# Reading a nanobody interface with a DUF3761 protein

The starting design is a 116-residue nanobody that rests its CDR2, its CDR3 and part of its framework against the target, a bacterial DUF3761 domain-containing protein.

Target sequence: MSVAAQTPAAQPVAKQGACPSGYHSSGNYCTPSSANARFALPHVGSCPSGYHTSGAYCLASSGGAKAAIVKSGSCPSGYHTSGAYCLRN

Starting nanobody: EVQLQASGGGLVQAGGSLRLSCAASRSLFSFIANGWYRQAPGKQRELVASIVSDGETAYPDSVKGRFAISRDNAENTVYLQMNSLKPEDTAVYYCNTLTKRGRQFWGQGTQVTVSS

A model of the two together, with the target as the first chain:
Amino acid sequence: MSVAAQTPAAQPVAKQGACPSGYHSSGNYCTPSSANARFALPHVGSCPSGYHTSGAYCLASSGGAKAAIVKSGSCPSGYHTSGAYCLRN
Amino acid sequence: EVQLQASGGGLVQAGGSLRLSCAASRSLFSFIANGWYRQAPGKQRELVASIVSDGETAYPDSVKGRFAISRDNAENTVYLQMNSLKPEDTAVYYCNTLTKRGRQFWGQGTQVTVSS
């Protein structure tokens, strides 16, 4: 029995121009408004594994994306460095 | 580390209302966003309400006009008022917080069941 890949839940992301597909502009944020919204990160370097570039964002690809945050100093417990990002172990 | 305690779920008839609460272990000023999500069996967890640090709220079309998120900074508590409930709203509801580093923390789920 395959375990379905669990993508992080889409949530507000700081707006960097046009919002990703499935999001609406809401002040200085892009907020998910569609069931098709994918978890998004600001594009600040090469997107981490499981993500693809889309405009000014890295979007979780179908299957396999793990939670990620933009790296600022050391990565939190349970994460490892992946370029400009911390990626969930 | 952030701890979140969600409560207020239950069984309600269609057309009814419920109010969910989410108490945080830290000041709400330490977060850039708070949200409520729901997950029905066999479905992905989906956002149903968000409030960002400047106070702006957002909702998907499926709940817009029926759900309202709010917060009480003095009590470190985020609320979800759910009105005009439909059987399709049946799910486990989770609160979460988004820290300034972009990290998500989740509360335990609270079951909401809407009967016809």

Numbering runs sequentially along each chain and follows no antibody scheme. The binder's Y37, L98, Q104 and W106 gather around target A9 to Q11. Its L47, V52, E56, A58 and P60 cover the target stretch from G27 to S33, while its R101 and R103 reach target P76 and Y79. All structures and binding outcomes here are computer predictions, not measurements.

## Step 1: V52M

Is it true that the V52M variant and the starting design are predicted to bind about equally? Yes, about equally.

In CDR2, valine lies against target Y29. The longer methionine also reaches target P12, and binder E46 meets target A35. These additions bring no clear benefit, so the start remains the working design, the best so far.

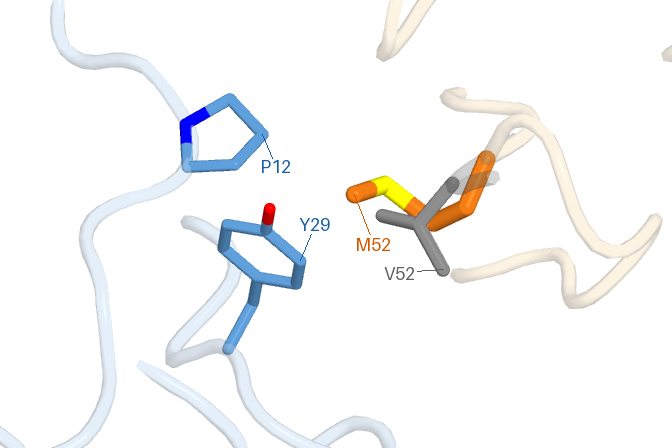
V52M beside target P12 and Y29, with the old side chain gray, the new one orange and target residues blue. These views use one predicted model apiece and draw its polar contacts as dashes; only those that persist from model to model count as bonds in the text.

## Step 2: S53G and A58I

Is the target predicted to be bound less tightly after S53G and A58I? Yes, less tightly.

In CDR2, S53 grazes target Y29 and A58 rests on target T31. The variant cannot be placed reliably. Glycine may loosen the loop or isoleucine may crowd its neighbors, but the effects cannot be separated, and neither substitution is kept.

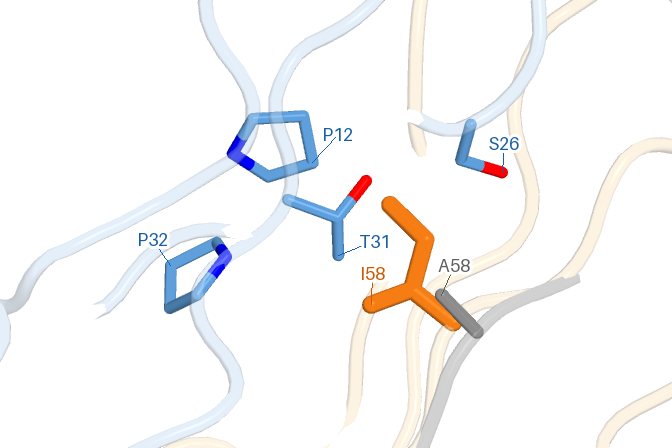
A58I, with the variant laid onto the earlier pose, near target P12, S26, T31 and P32.

## Step 3: Q104W

How would you summarise the modelled consequence of Q104W? Reduced binding.

This CDR3 glutamine hydrogen-bonds to target Q11 and the backbone of target A9. With tryptophan, the binding position becomes uncertain. A bulky ring probably cannot replace an amide that both donates and accepts hydrogen bonds, and Q104 stays.

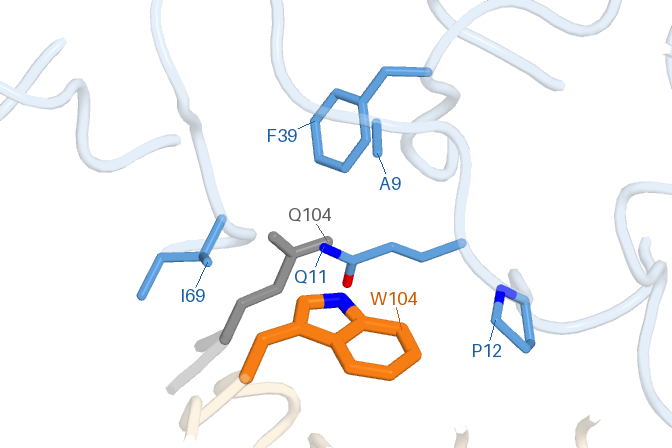
Q104W among target A9, Q11, P12, F39 and I69.

## Step 4: K100R and R103L

If we make K100R and R103L, do we lose predicted affinity? No, we gain it.

At CDR3 position 103, arginine lies on target Y79, whereas leucine also meets target I69 and P76, a nonpolar patch suited to its hydrocarbon side chain. Neither residue at binder position 100 holds a steady contact. That points toward leucine without isolating it, and both substitutions enter the working design.

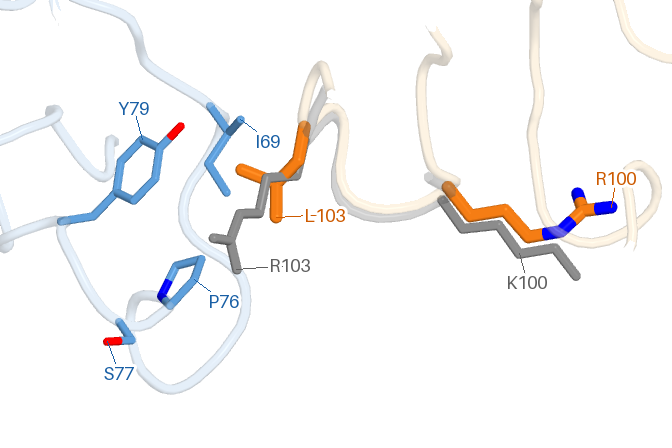
R103L and K100R with target I69, P76, S77 and Y79.

## Step 5: I32L and A33K

True or false: the variant with I32L and A33K is predicted to bind about as well as the working design? False; it is predicted to bind far worse.

In CDR1, I32 touches target Y29 and A33 touches target P12. No dependable pose emerges for the variant. A long, charged lysine may fit badly where alanine sat, though leucine could contribute too. Both are dropped.

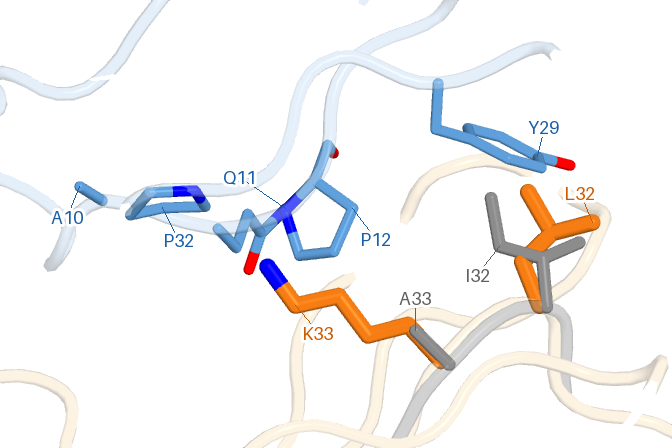
A33K and I32L, laid onto the earlier pose, near target A10, Q11, P12, Y29 and P32.

## Step 6: L103Y

Should we expect the target to be bound less tightly after L103Y? Yes, the prediction is far less tightly.

Leucine nestles against target I69, P76 and Y79, while the tyrosine variant has no trustworthy placement. Its larger, rigid ring and polar tip may suit this spot poorly, and leucine remains.

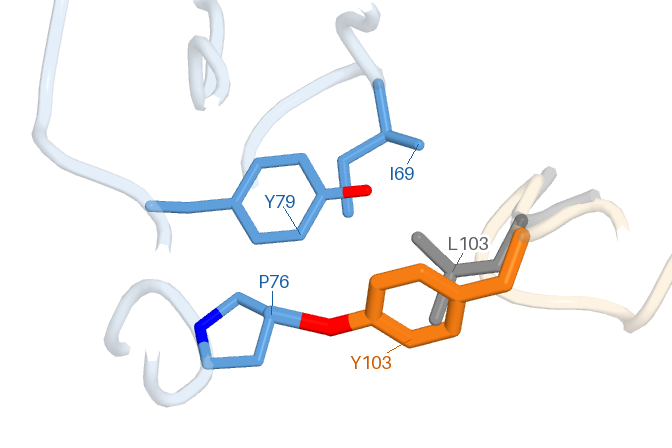
L103Y beside target I69, P76 and Y79.

## Step 7: V52M

What is the binding consequence of V52M on the present working design? Enhanced predicted binding.

Valine and methionine both contact target P12 and Y29 here. The difference appears at binder E56, which gains contact with target G27 and Y29 and a hydrogen bond to the backbone of target N28. Methionine may help CDR2 settle, and it is carried forward. Its neutral result in step 1 shows that a substitution's value can depend on the rest of the binder.

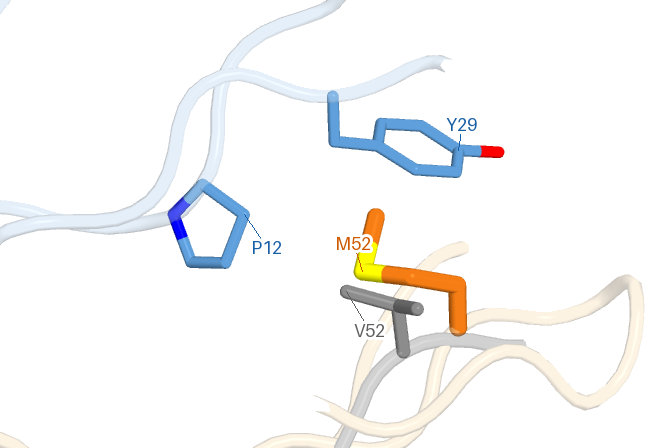
V52M next to target P12 and Y29.

## Step 8: G102V

If we make G102V, does computed affinity fall? Yes, it falls.

This CDR3 glycine only brushes target I69, and valine adds merely a glancing touch on target Q11. Meanwhile, binder E56 stops resting on target G27 and Y29. The loop may need glycine's small size or backbone freedom, and G102 is retained.

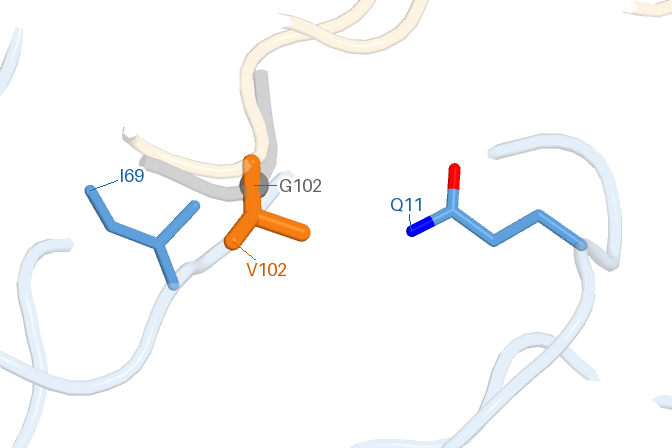
G102V with target Q11 and I69.

## Step 9: S50T and A58I

Is it true that S50T with A58I leaves predicted binding about equal? No; the variant is predicted to bind worse.

Threonine firms up serine's faint contact with target P12, and isoleucine extends from target T31 to P12 and Y29. However, binder E56 loses its contact with target G27 and its bond to the N28 backbone. The extra branched bulk may displace CDR2, and the pair is discarded.

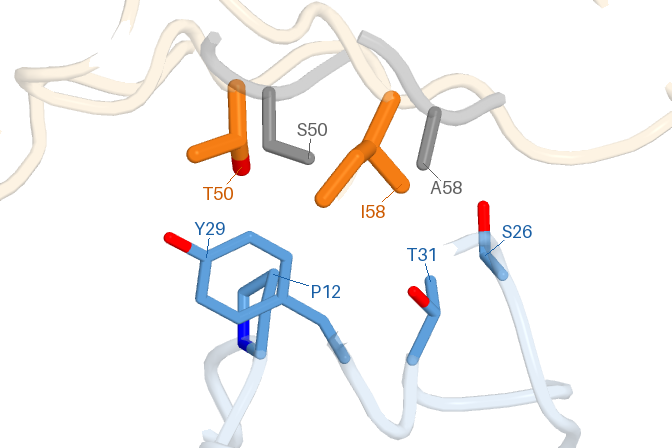
A58I and S50T among target P12, S26, Y29 and T31.

## Step 10: M52F

Will the modelled complex be less tight after M52F? No, about equally tight.

Phenylalanine covers target P12 and Y29 as methionine does, so either hydrophobic side chain seems acceptable. Binder I32 gains contact with target Y29, while binder E56 trades its contacts along target G27 to Y29 for a hydrogen bond to the G27 backbone. The working design keeps methionine.

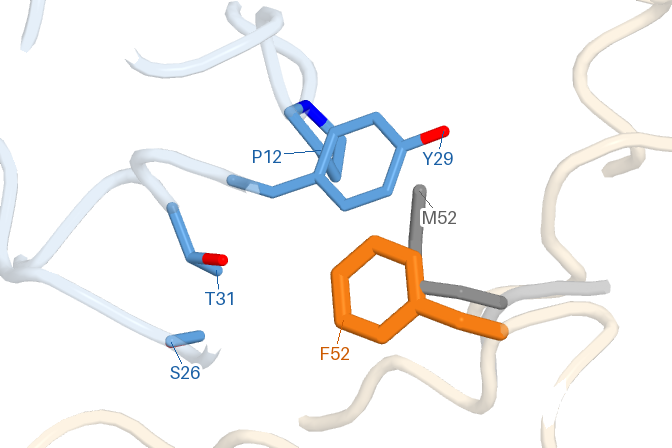
M52F near target P12, S26, Y29 and T31.

## Step 11: L103E

How would you sum up the effect of L103E? Greatly reduced predicted binding.

Glutamate still lies against target I69, P76 and Y79. Binder S50 even gains contact with target P12, and binder N96 bonds to target Q11. The contacts alone do not explain the loss; a likely cost is stripping water from a charged group on a nonpolar surface. Leucine stays.

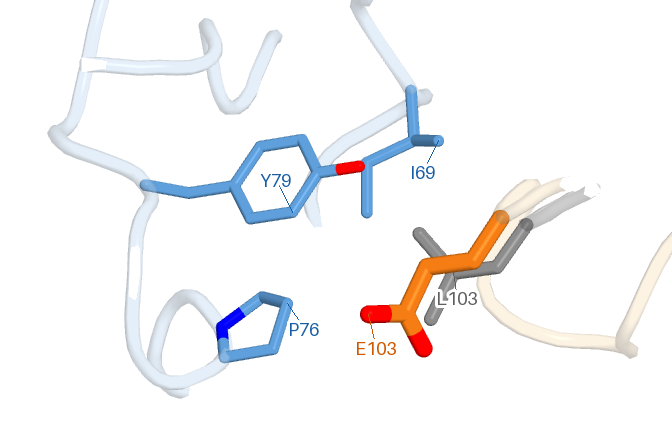
L103E against target I69, P76 and Y79.

## Step 12: L103A

If we make L103A, do we lose modelled affinity? Yes, it falls steeply.

The variant finds no convincing pose. Alanine is nonpolar but probably too short to span target I69, P76 and Y79 as leucine does, and it is not adopted.

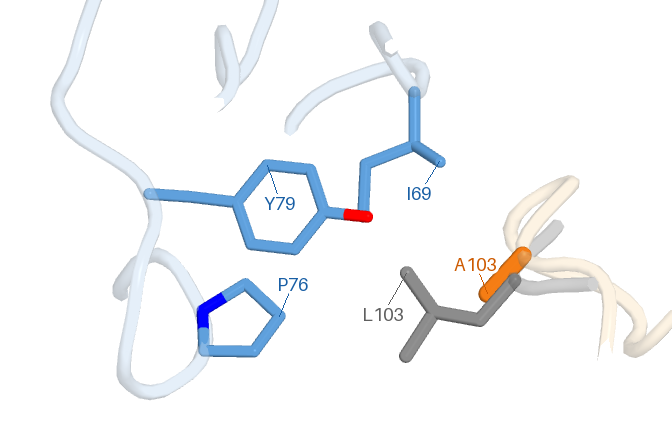
L103A with target I69, P76 and Y79.

## Step 13: A33T

True or false: the A33T variant and the working design are expected to bind about equally? False; the variant is predicted to bind far better.

In the working design, A33 in CDR1 has no stable partner. Threonine supplies a hydroxyl and hydrogen-bonds to target Q11, and the pose shifts. Binder Y37 now also bonds to Q11, while binder Q44 and S50 meet target A35 and P12, respectively.

In exchange, binder E56 leaves target G27, binder L103 leaves target I69, and binder R101 loses its bond to the target S74 backbone. Satisfying the amide of target Q11 seems to outweigh these losses, and A33T joins the working design.

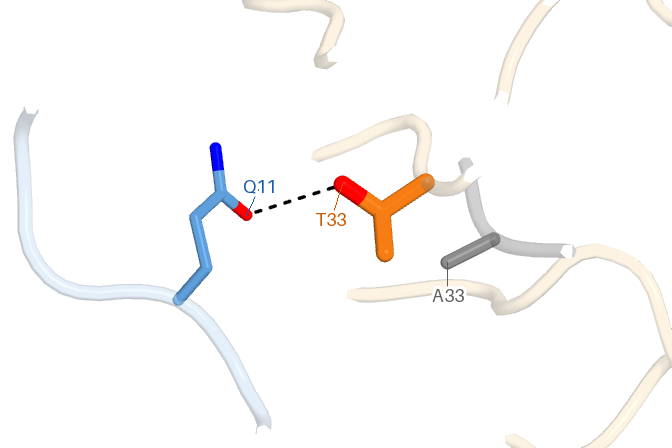
A33T beside target Q11.

## Step 14: E56T and G102Y

Is the target expected to be held less tightly after E56T and G102Y? Yes, far less tightly.

In CDR2, the shorter threonine still touches target Y29 but loses glutamate's hydrogen bond to target N28. In CDR3, glycine skims target A67, A68, I69 and Y79, whereas tyrosine presses on I69. Hydrogen bonds from the binder's Y59 backbone to target H24 and from binder Q104 to target Q11 also disappear. Either substitution could be responsible, and neither is kept.

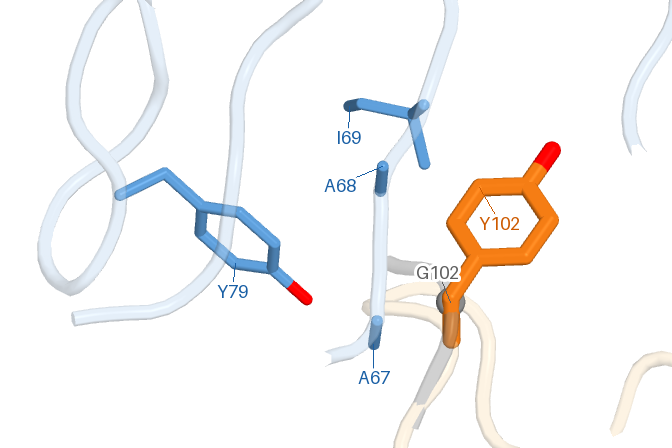
G102Y near target A67, A68, I69 and Y79.

## Step 15: G102Y

What is the computed consequence of G102Y alone? Greatly reduced binding.

Tyrosine swaps glycine's light contacts for a different patch, target L41, P42 and V70. Binder L103 regains target I69, but binder Y37 and Y59 lose their bonds to target Q11 and H24, and binder E46 leaves target A35. Tyrosine alone is thus enough for a large loss, plausibly because its bulk disturbs the wider fit. Glycine remains.

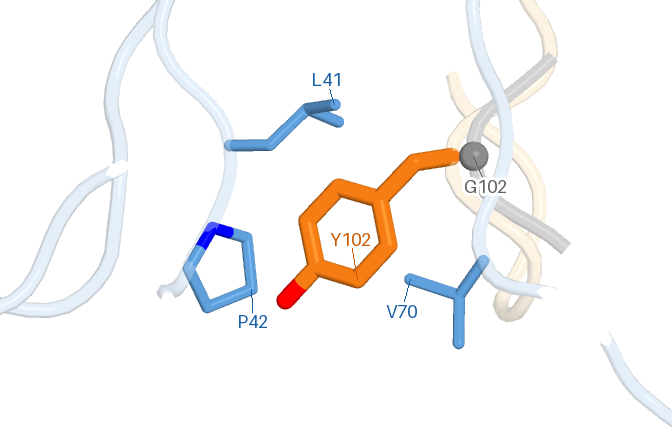
G102Y, with the old binder laid onto the new pose, beside target L41, P42 and V70.

## Step 16: L98I and R100K

If we make L98I and R100K, do we give up predicted affinity? Yes, a great deal.

In CDR3, isoleucine touches target Q11 as leucine does, while lysine loses arginine's faint contact with target I69. The pose moves, returning binder L103 to target I69, P76 and Y79. Binder T33 and Y37 lose their bonds to target Q11, and binder Q44 leaves target A35. The pair is set aside.

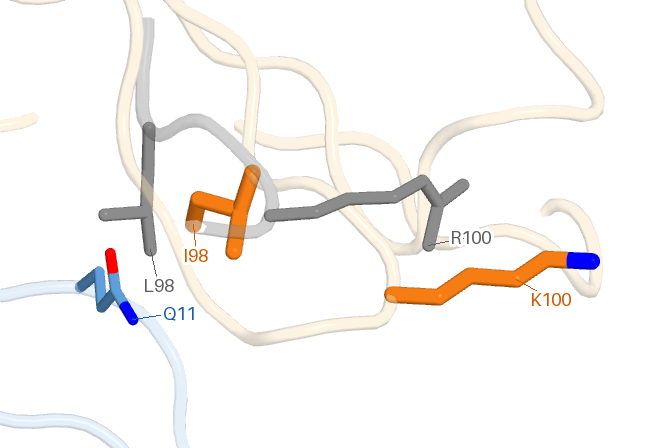
L98I and R100K with target Q11.

## Step 17: L98I

Is it true that L98I alone leaves expected binding about the same? No; the variant is predicted to bind far worse.

Isoleucine again contacts target Q11, and binder T33 and Y37 again lose their bonds to it. Renewed contacts from binder R101 and L103 do not compensate. Isoleucine branches closer to the backbone than leucine, which may upset the arrangement around target Q11. The working design keeps L98.

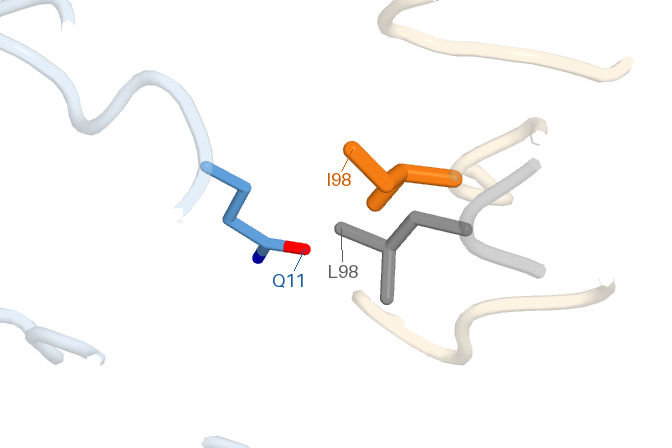
L98I next to target Q11.

## Step 18: L103R

Will the target be bound less tightly in the prediction after L103R? Yes, less tightly.

In the working design's pose, L103 lies against target R88. Arginine keeps that contact but brings positive charges together, and the binder's Y59 backbone loses its bond to target H24. Repulsion is a plausible cause, and leucine is retained.

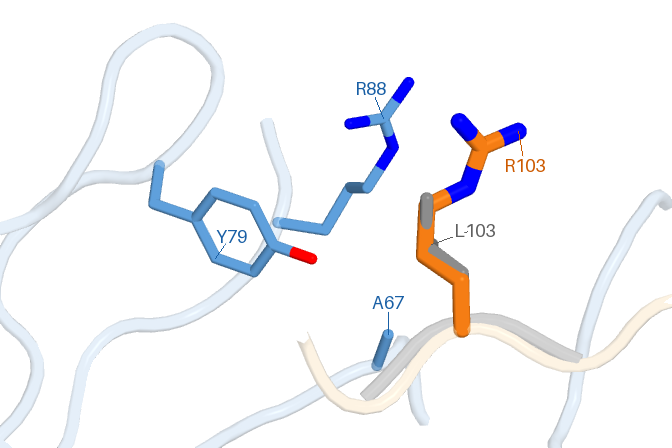
L103R with target A67, Y79 and R88.

## The resulting design

The best design overall comes from step 13. It carries A33T, V52M, K100R and R103L, has a confidently modelled interface, and is predicted to bind far better than the start.

Final sequence: EVQLQASGGGLVQAGGSLRLSCAASRSLFSFITNGWYRQAPGKQRELVASIMSDGETAYPDSVKGRFAISRDNAENTVYLQMNSLKPEDTAVYYCNTLTRRGLQFWGQGTQVTVSS

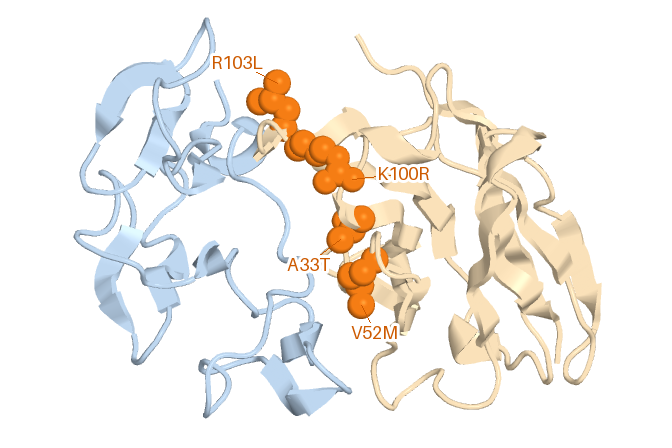
The whole final complex, with the target pale blue, the binder pale orange and side chains that differ from the start as orange spheres.

## What this target wants

The predictions favor a binder that surrounds target Q11 with hydrogen-bonding side chains, here T33, Y37, N96 and Q104, with leucine alongside at binder position 98. Binder Y37, Q104 and W106 also hold target A9.

Over target P12 and Y29, they favor a sizeable hydrophobic residue at binder position 52, either methionine or phenylalanine. Nearby, the polar D54 and E56 of the binder bond to target Y29 and N28, while its framework Q44, E46 and L47 cover target A35 and P32. In CDR3, the preference is for glycine at 102 and a medium-sized, nonpolar leucine at 103.

The predictions argue against isoleucine at binder position 98, bulk at 102, tryptophan at 104, and charged, tiny or aromatic replacements at 103. Lysine at 33 and isoleucine at 58 are also suspect, though they appear only in paired substitutions. Added contacts tend not to pay when they cost the hydrogen bonds around target Q11.